The starting design was a 67-residue minibinder with three helices. It sat with its first and third helices against the strands and adjoining loops of its target, a type II toxin-antitoxin system RelE/ParE family toxin from Rhizobium. All structures and binding outcomes described here were computed, not measured.

Target sequence: MVAYRFYARADEAQDKIWSDTVEASGEKPADACILGLHAYLQRLCRDRLIWRRLPQRLAVQRSAYIGRYEHHYVFLREFDSGDLGVMSVLQNV

Starting design: GVSDEERALVYRLFAQQVRMMAPSLSDEERAKLEEKAEETRREIREALKQGDLDEALAALANFIEEN

Computed backbone of the complex, before any changes:
């Protein structure tokens, strides 16, 4: 069963996205943004065919992937278990 | 090839990643981050010069995982 887990820096990025969105738009839009991101990640866990694989580089043991949800880009790593590690969440603003 | 918009995206994401990491670092850690960032920037530039967006993104992904 595939699941997703956040790296510490990605967790911090979520907190900043939430707080920035609260300041700009209020708590309801901020909650919707974070919930939508997690729903997107759950869809990735259910459908490996939509994963966008990046070229494997020398000295890198596992493939990296990139995903897009609205204005956010997520960088992902596949663990040996098949789970997704969310390494970073960056905004195209 | 790689469009101007795609090129700008890669550099913006890279700069944002570096900026997110720097405030919590000691002077020594920051110097090491800048060294690795400079190396990654060169790799991104070379990949984009070759028209290979995915290779540029892979360099950024590797930088993110290592730092």
């Amino acid at each position: 069963m595939v699941a997703y887990r956040f790296y510490a820096r990605a967790d911090e990025a979520q907190d900043k996205i939430w707080s920035d969105t609260v300041e700009a738009s209020g708590e309801k839009p901020a909650d919707a943004c974070i919930l939508g991101l997690h729903a997107y990640l759950q869809r990735l866990c259910r459908d490996r065919l939509i994963w966008r694989r990046l070229p494997q580089r020398l000295a890198v043991q596992r493939s990296a992937y990139i995903g897009r949800y609205e204005h956010h880009y997520v960088f992902l790593r596949e663990f040996d278990s098949g789970d997704l590690g969310v390494m970073s969440v960056l905004q195209n603003v | 090839g790689v469009s101007d918009e795609e090129r700008a995206l890669v550099y913006r994401l890279f700069a944002q990643q570096v900026r997110m990491m720097a405030p919590s670092l000691s002077d020594e850690e920051r110097a090491k981050l800048e060294e690795k960032a400079e190396e990654t920037r060169r790799e991104i530039r070379e990949a984009l010069k070759q028209g290979d967006l995915d290779e540029a993104l892979a360099a950024l992904a590797n930088f993110i995982e290592e730092n």

On binder helix 1, Leu9, Leu13, Gln16 and Gln17 covered a patch around target Tyr73 and Leu90. Binder helix 3 placed Leu57 against target Leu54 and Ile66, and gathered Leu60, Ala61 and Ile64 around target Phe75. Acidic binder side chains bordered this hydrophobic area, forming salt bridges with target Arg52, Arg57 and Arg77. Residues below belong to the binder unless assigned to the target.

The first candidate, Asp54→Phe, replaced a helix 3 residue that formed a salt bridge with target Arg52 and rested on target Pro55. It scored about level with the starting design and was not kept. The phenylalanine lay against target Leu54 and Pro55, so added hydrophobic contact may have offset the lost charge pair.

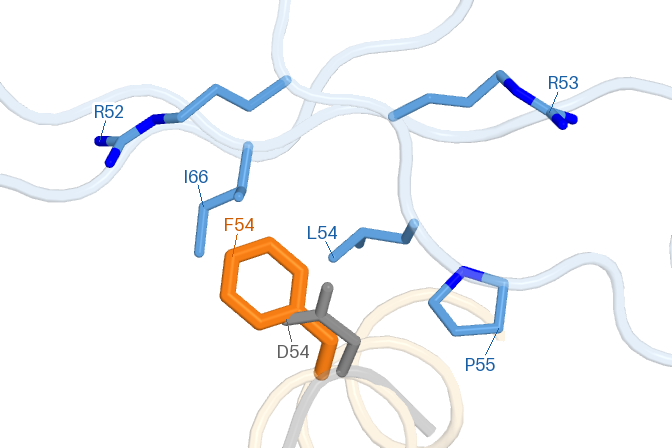
Asp54→Phe near target Arg52, Leu54 and Pro55, with the old side chain in gray, the new one in orange and target residues in blue. These views use one predicted model apiece and draw its polar contacts as dashes; the description keeps to bonds found in a majority of the models.

Ala61→Val enlarged a helix 3 side chain that touched target Phe75. The modelled interaction got much weaker. The valine reached target Leu54 and Ala64 as well as Phe75, but binder Ala58 lost its contact with target Pro55. A branched side chain in this close-fitting spot probably kept the helix from settling onto the target.

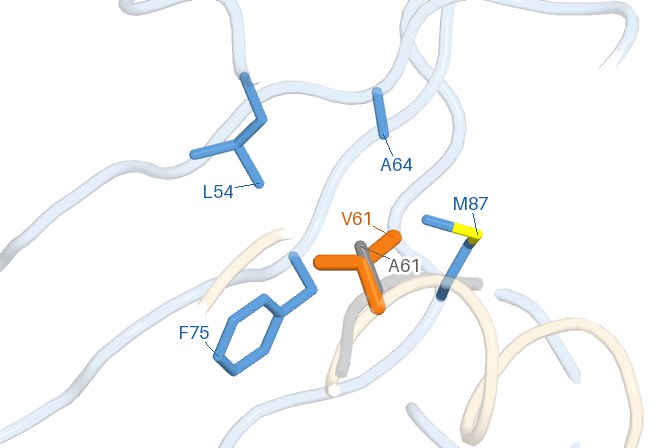
Ala61→Val among target Leu54, Ala64, Phe75 and Met87.

Arg12→Gln + Glu55→Asn + Ile64→Val altered both helix 1 and helix 3. Arg12 had grazed target Asn92 and Val93, Glu55 had paired with target Arg57, and Ile64 had fitted against target Phe75, Met87 and Ser88. This candidate scored far below the starting design, and it could not be placed reliably on the target. The lost salt bridge or the smaller side chain at position 64 could have contributed, but the effects were not separable.

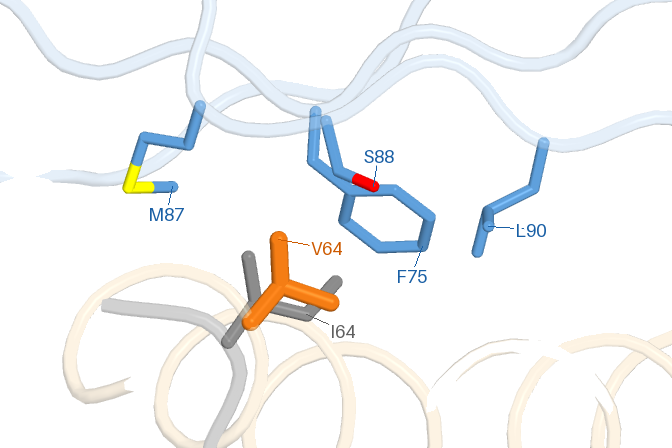
Ile64→Val, overlaid on the earlier design's pose, with target Phe75, Met87 and Ser88.

Ala58→Val added bulk where helix 3 met target Pro55 and Arg57. The substitution was predicted to diminish binding sharply. No dependable bound arrangement emerged, and a plausible explanation is that the helix ran too close to this target loop to accommodate valine's extra methyl groups.

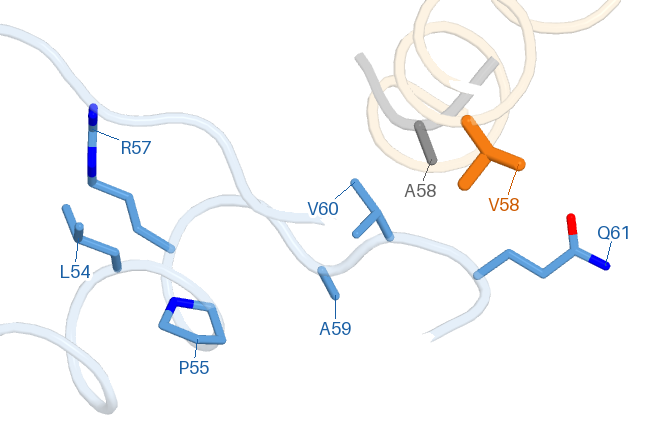
Ala58→Val beside target Leu54, Pro55 and Arg57.

The neighboring alanine, which only brushed target Arg57, was changed in Ala59→Tyr. Predicted binding was essentially unchanged, and the starting design stayed in place. The tyrosine lay along target Arg57 and hydrogen-bonded to it, while binder Ala58 lost contact with that arginine. There was apparently room for a ring here, but one contact was traded for another.

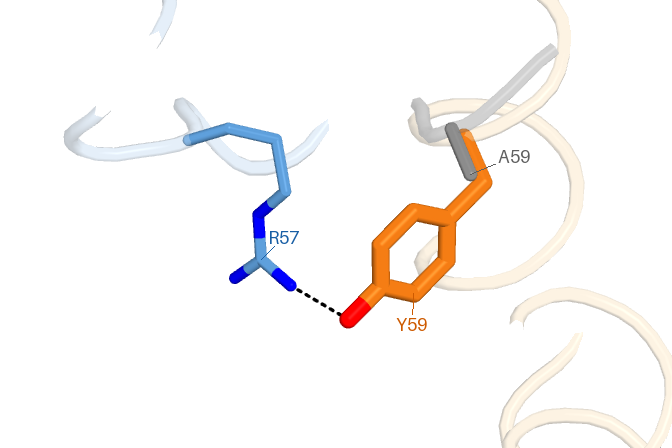
Ala59→Tyr next to target Arg57.

Gln17→Thr shortened a helix 1 residue that hydrogen-bonded to target Ser88 and leaned on target Leu90. The candidate scored about the same as the starting design. Threonine retained only a glancing contact with target Leu90, suggesting that the original hydrogen bond brought little net benefit, as is common when water can serve as an alternative partner.

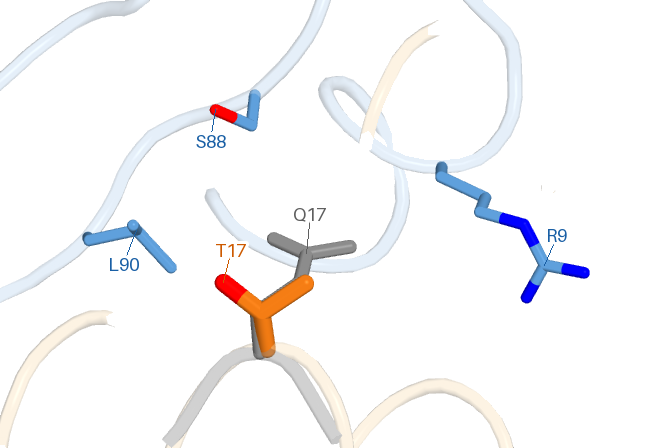
Gln17→Thr with target Arg9, Ser88 and Leu90.

Ser24→Met changed a residue in the loop after helix 1 that had no consistent contact with the target. The modelled interaction held steady. Methionine also found no lasting partner, which probably explains why its greater length and hydrophobicity made no difference.

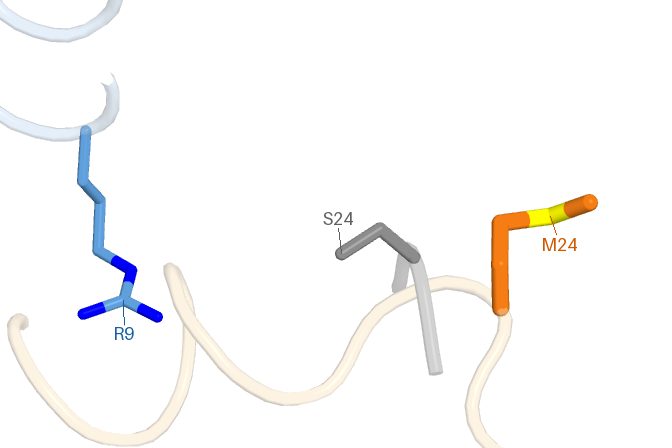
Ser24→Met shown with target Arg9.

On helix 2, Glu43→Gln removed the charge from a side chain that formed a salt bridge with target Arg57. This candidate was predicted to bind about as tightly as the starting design. Glutamine hydrogen-bonded to the same arginine, so a neutral partner appeared sufficient at this position.

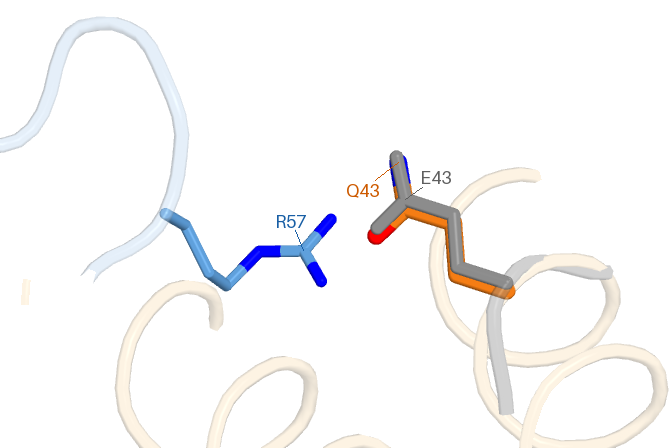
Glu43→Gln beside target Arg57.

Glu55→Lys + Ala59→Gly + Ala61→Val fell entirely within helix 3. Glu55 had formed a salt bridge with target Arg57, Ala59 had lightly touched that arginine, and Ala61 had rested on target Phe75. The combination scored far below the starting design and yielded no reliable model of the complex. Val61 had caused a large drop alone and may have been enough here. A lysine facing an arginine and a helix-loosening glycine could have added to the cost.

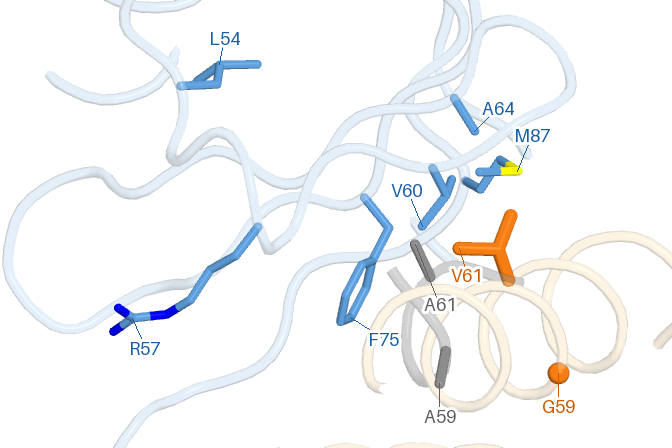
Ala61→Val and Ala59→Gly with target Leu54, Arg57, Ala64 and Phe75.

Ser24→Asp put a negative charge in place of the loop serine that lacked a stable target partner. Predicted binding stayed about where it was. Like methionine, aspartate made no persistent contact, consistent with this position lying outside the working interface. No substitution had been retained up to this point.

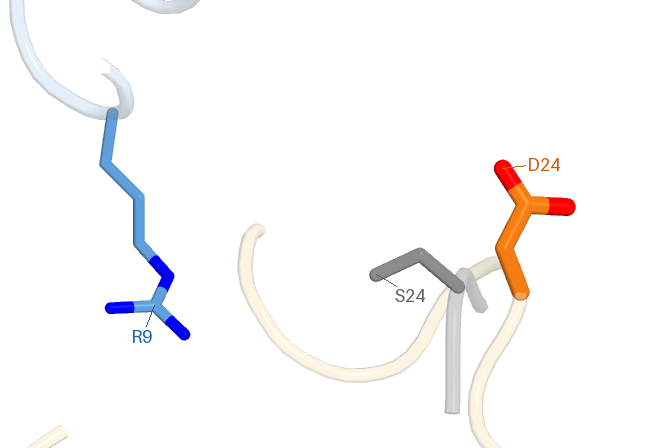
Ser24→Asp shown with target Arg9.

Ile64→Met exchanged the branched side chain lying against target Phe75, Met87 and Ser88 for a longer, more flexible one. The candidate was predicted to bind much more weakly. Its position on the target was uncertain, leaving no contacts to explain the drop. Because both residues are hydrophobic, the site likely depended on isoleucine's shape.

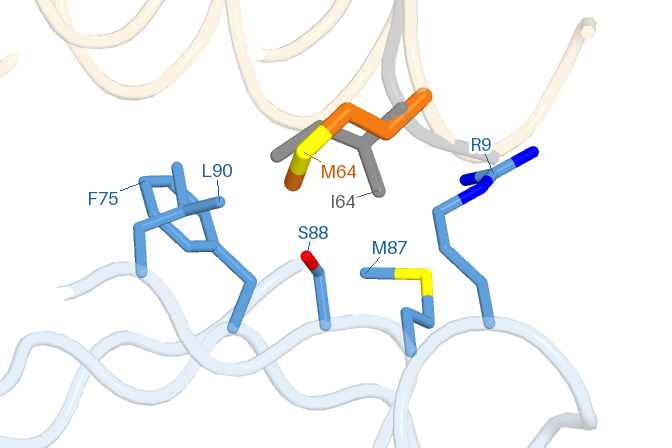
Ile64→Met among target Phe75, Met87, Ser88 and Leu90.

Near the end of helix 1, Met20→Gln replaced a side chain that touched target Ala13 with a polar one of similar length. The substitution was predicted to boost binding, and this candidate became the best design so far. Gln20 formed a hydrogen bond to the backbone of target Val89. Its amide probably satisfied an exposed polar group on that strand in a way that methionine could not.

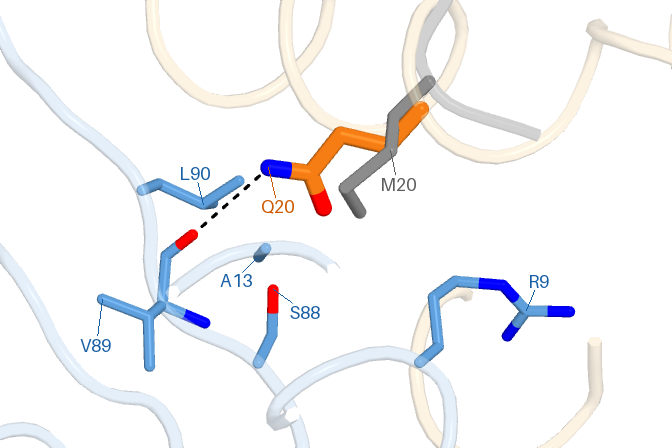
Met20→Gln near target Arg9, Ala13 and Val89.

With Gln20 carried forward, Gln17→Tyr + Glu43→Trp + Leu57→Trp introduced an aromatic residue on each helix. Gln17 had engaged target Ser88 and Leu90, Glu43 had paired with target Arg57, and Leu57 had touched target Leu54 and Ile66. The candidate scored on a par with the best design so far and was not adopted. Tyr17 lay against target Arg9, Ser88 and Leu90, Trp43 rested on target Arg57, and Trp57 added target Phe75 to the leucine's contacts. This extra packing may have balanced the loss of the hydrogen bond, the salt bridge and the contact between binder Ala58 and target Arg57.

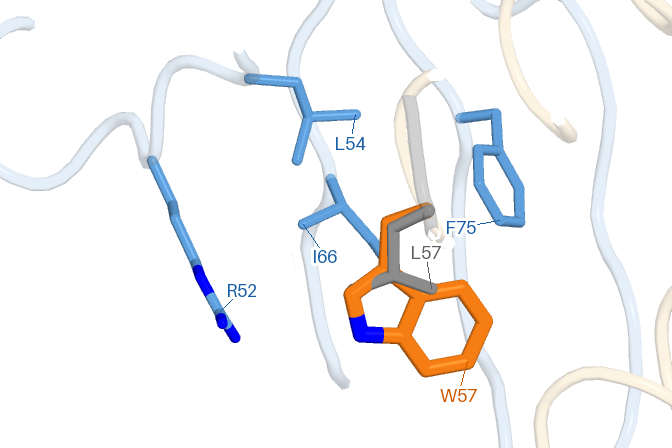
Leu57→Trp with target Leu54, Ile66 and Phe75.

Asp54→Ala trimmed the residue that paired with target Arg52 and touched target Pro55. The modelled interaction got weaker. Only the contact with target Pro55 remained. Phenylalanine had earlier given up the same salt bridge without penalty, perhaps because it reached target Leu54, whereas alanine offered nothing in exchange.

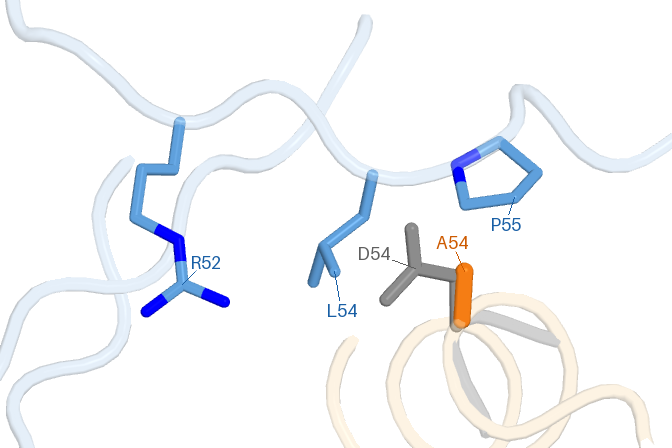
Asp54→Ala beside target Arg52, Leu54 and Pro55.

Leu13→Ile moved the branch point of a helix 1 side chain seated on target Tyr73 and Leu90. The candidate scored far below the best design so far, and no trustworthy placement on the target was found. As the two residues are isomers, shape was the likely cause: branching next to the backbone could have spoiled the fit and is also less favorable in a helix.

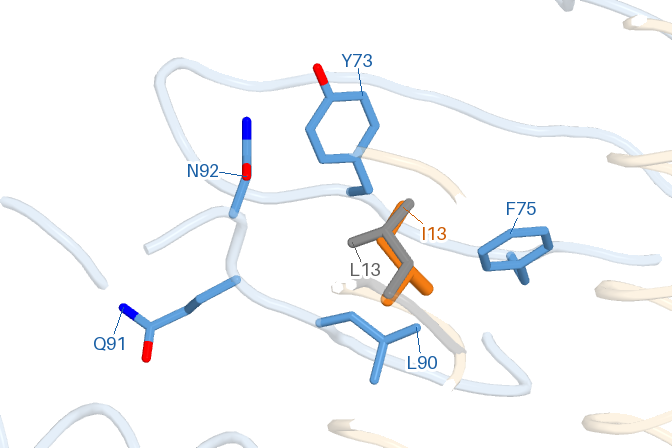
Leu13→Ile, overlaid on the earlier design's pose, with target Tyr73, Phe75 and Leu90.

Gln20→Glu + Glu43→Arg + Asn67→Gln involved several polar contacts. Gln20 had hydrogen-bonded to the backbone of target Val89, Glu43 had paired with target Arg57, and the backbone of the terminal Asn67 had hydrogen-bonded to target Arg9. Together, the substitutions were predicted to diminish binding greatly. Both hydrogen bonds gave way to marginal contacts, Arg43 sat close to the like-charged target Arg57, and binder Ala58 lost touch with that residue. Repulsion may have contributed, as may glutamate's inability to donate a hydrogen bond, but no substitution was isolated as the cause.

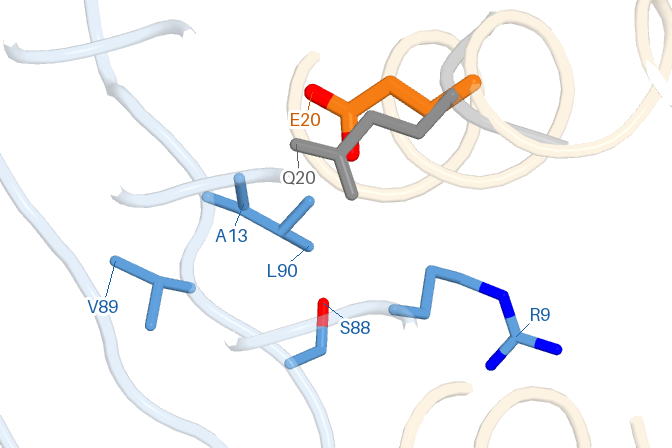
Gln20→Glu near target Ser88, Val89 and Leu90.

Toward the end of helix 3, Glu65→Trp replaced a residue that formed a salt bridge with target Arg77 and touched target Met87. The modelled interaction got stronger, and Trp65 joined Gln20 in the best design so far. The tryptophan stayed in contact with both target residues and also reached target Arg62 and Ala64. Covering this loop with a broad ring, which can lie against both arginine and nonpolar side chains, apparently outweighed the lost salt bridge.

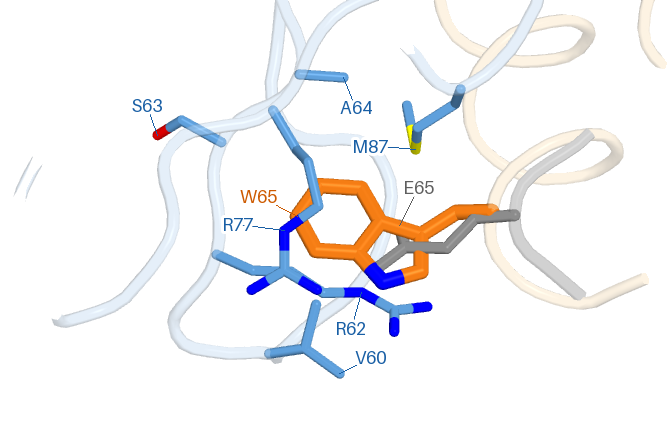
Glu65→Trp among target Arg62, Ala64, Arg77 and Met87.

Pro23→Ala + Leu57→Phe + Ala61→Ser was built on that design. Pro23, at the end of helix 1, had no regular target contact, while Leu57 touched target Leu54 and Ile66 and Ala61 touched target Phe75. The candidate was predicted to bind more tightly, and all three substitutions were kept. Phe57 preserved the leucine's contacts and extended to target Phe75, Ser61 remained against that ring, and Ala23 stayed clear of the target. Binder Gln16 lost its packing against target Gln91 but kept its hydrogen bond to that residue's backbone. Aromatic packing or a more regular helix end may have helped, although neither was tested alone, and tryptophan at position 57 had made the same contacts in a combination that brought no gain.

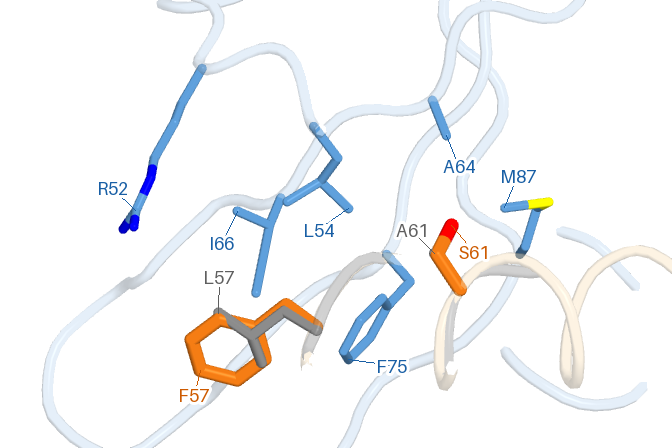
Leu57→Phe and Ala61→Ser with target Leu54, Ala64, Ile66 and Phe75.

This candidate was the best overall. It carried Met20→Gln + Pro23→Ala + Leu57→Phe + Ala61→Ser + Glu65→Trp and scored far above the starting design.

Final design: GVSDEERALVYRLFAQQVRQMAASLSDEERAKLEEKAEETRREIREALKQGDLDEAFAALSNFIWEN

Its interface was predicted with confidence and included a hydrogen bond from Arg12 to target Asn92 and a salt bridge from Glu66 to target Arg62. Gln20 now rested against target Arg9 and no longer showed its bond to target Val89, so that explanation for its benefit remained tentative.

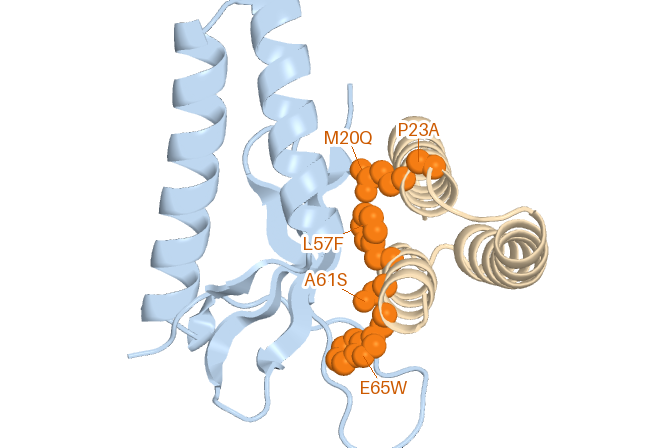
The whole final complex, with the target in pale blue, the binder in pale orange and side chains that differ from the start as orange spheres.

Overall, the predictions favored a binder with a closely fitted hydrophobic center over target Tyr73, Phe75, Met87 and Leu90. That meant leucine at position 13, isoleucine at 64, alanine at 58 and a small, unbranched alanine or serine at 61. Larger side chains belonged on the flanks, with leucine or an aromatic ring at 57 against target Leu54 and Ile66, and tryptophan at 65 beside target Arg62 and Arg77. Glutamine was preferred to methionine at 20, and position 54 was served by either an acid for target Arg52 or a ring able to reach target Leu54. Positions 17, 24, 43 and 59 tolerated change without gain. The predictions argued against valine at 58 or 61, alanine at 54, and even the conservative swaps to isoleucine at 13 or methionine at 64. On the less direct evidence of combined substitutions, they also disfavored positive charge facing target Arg57.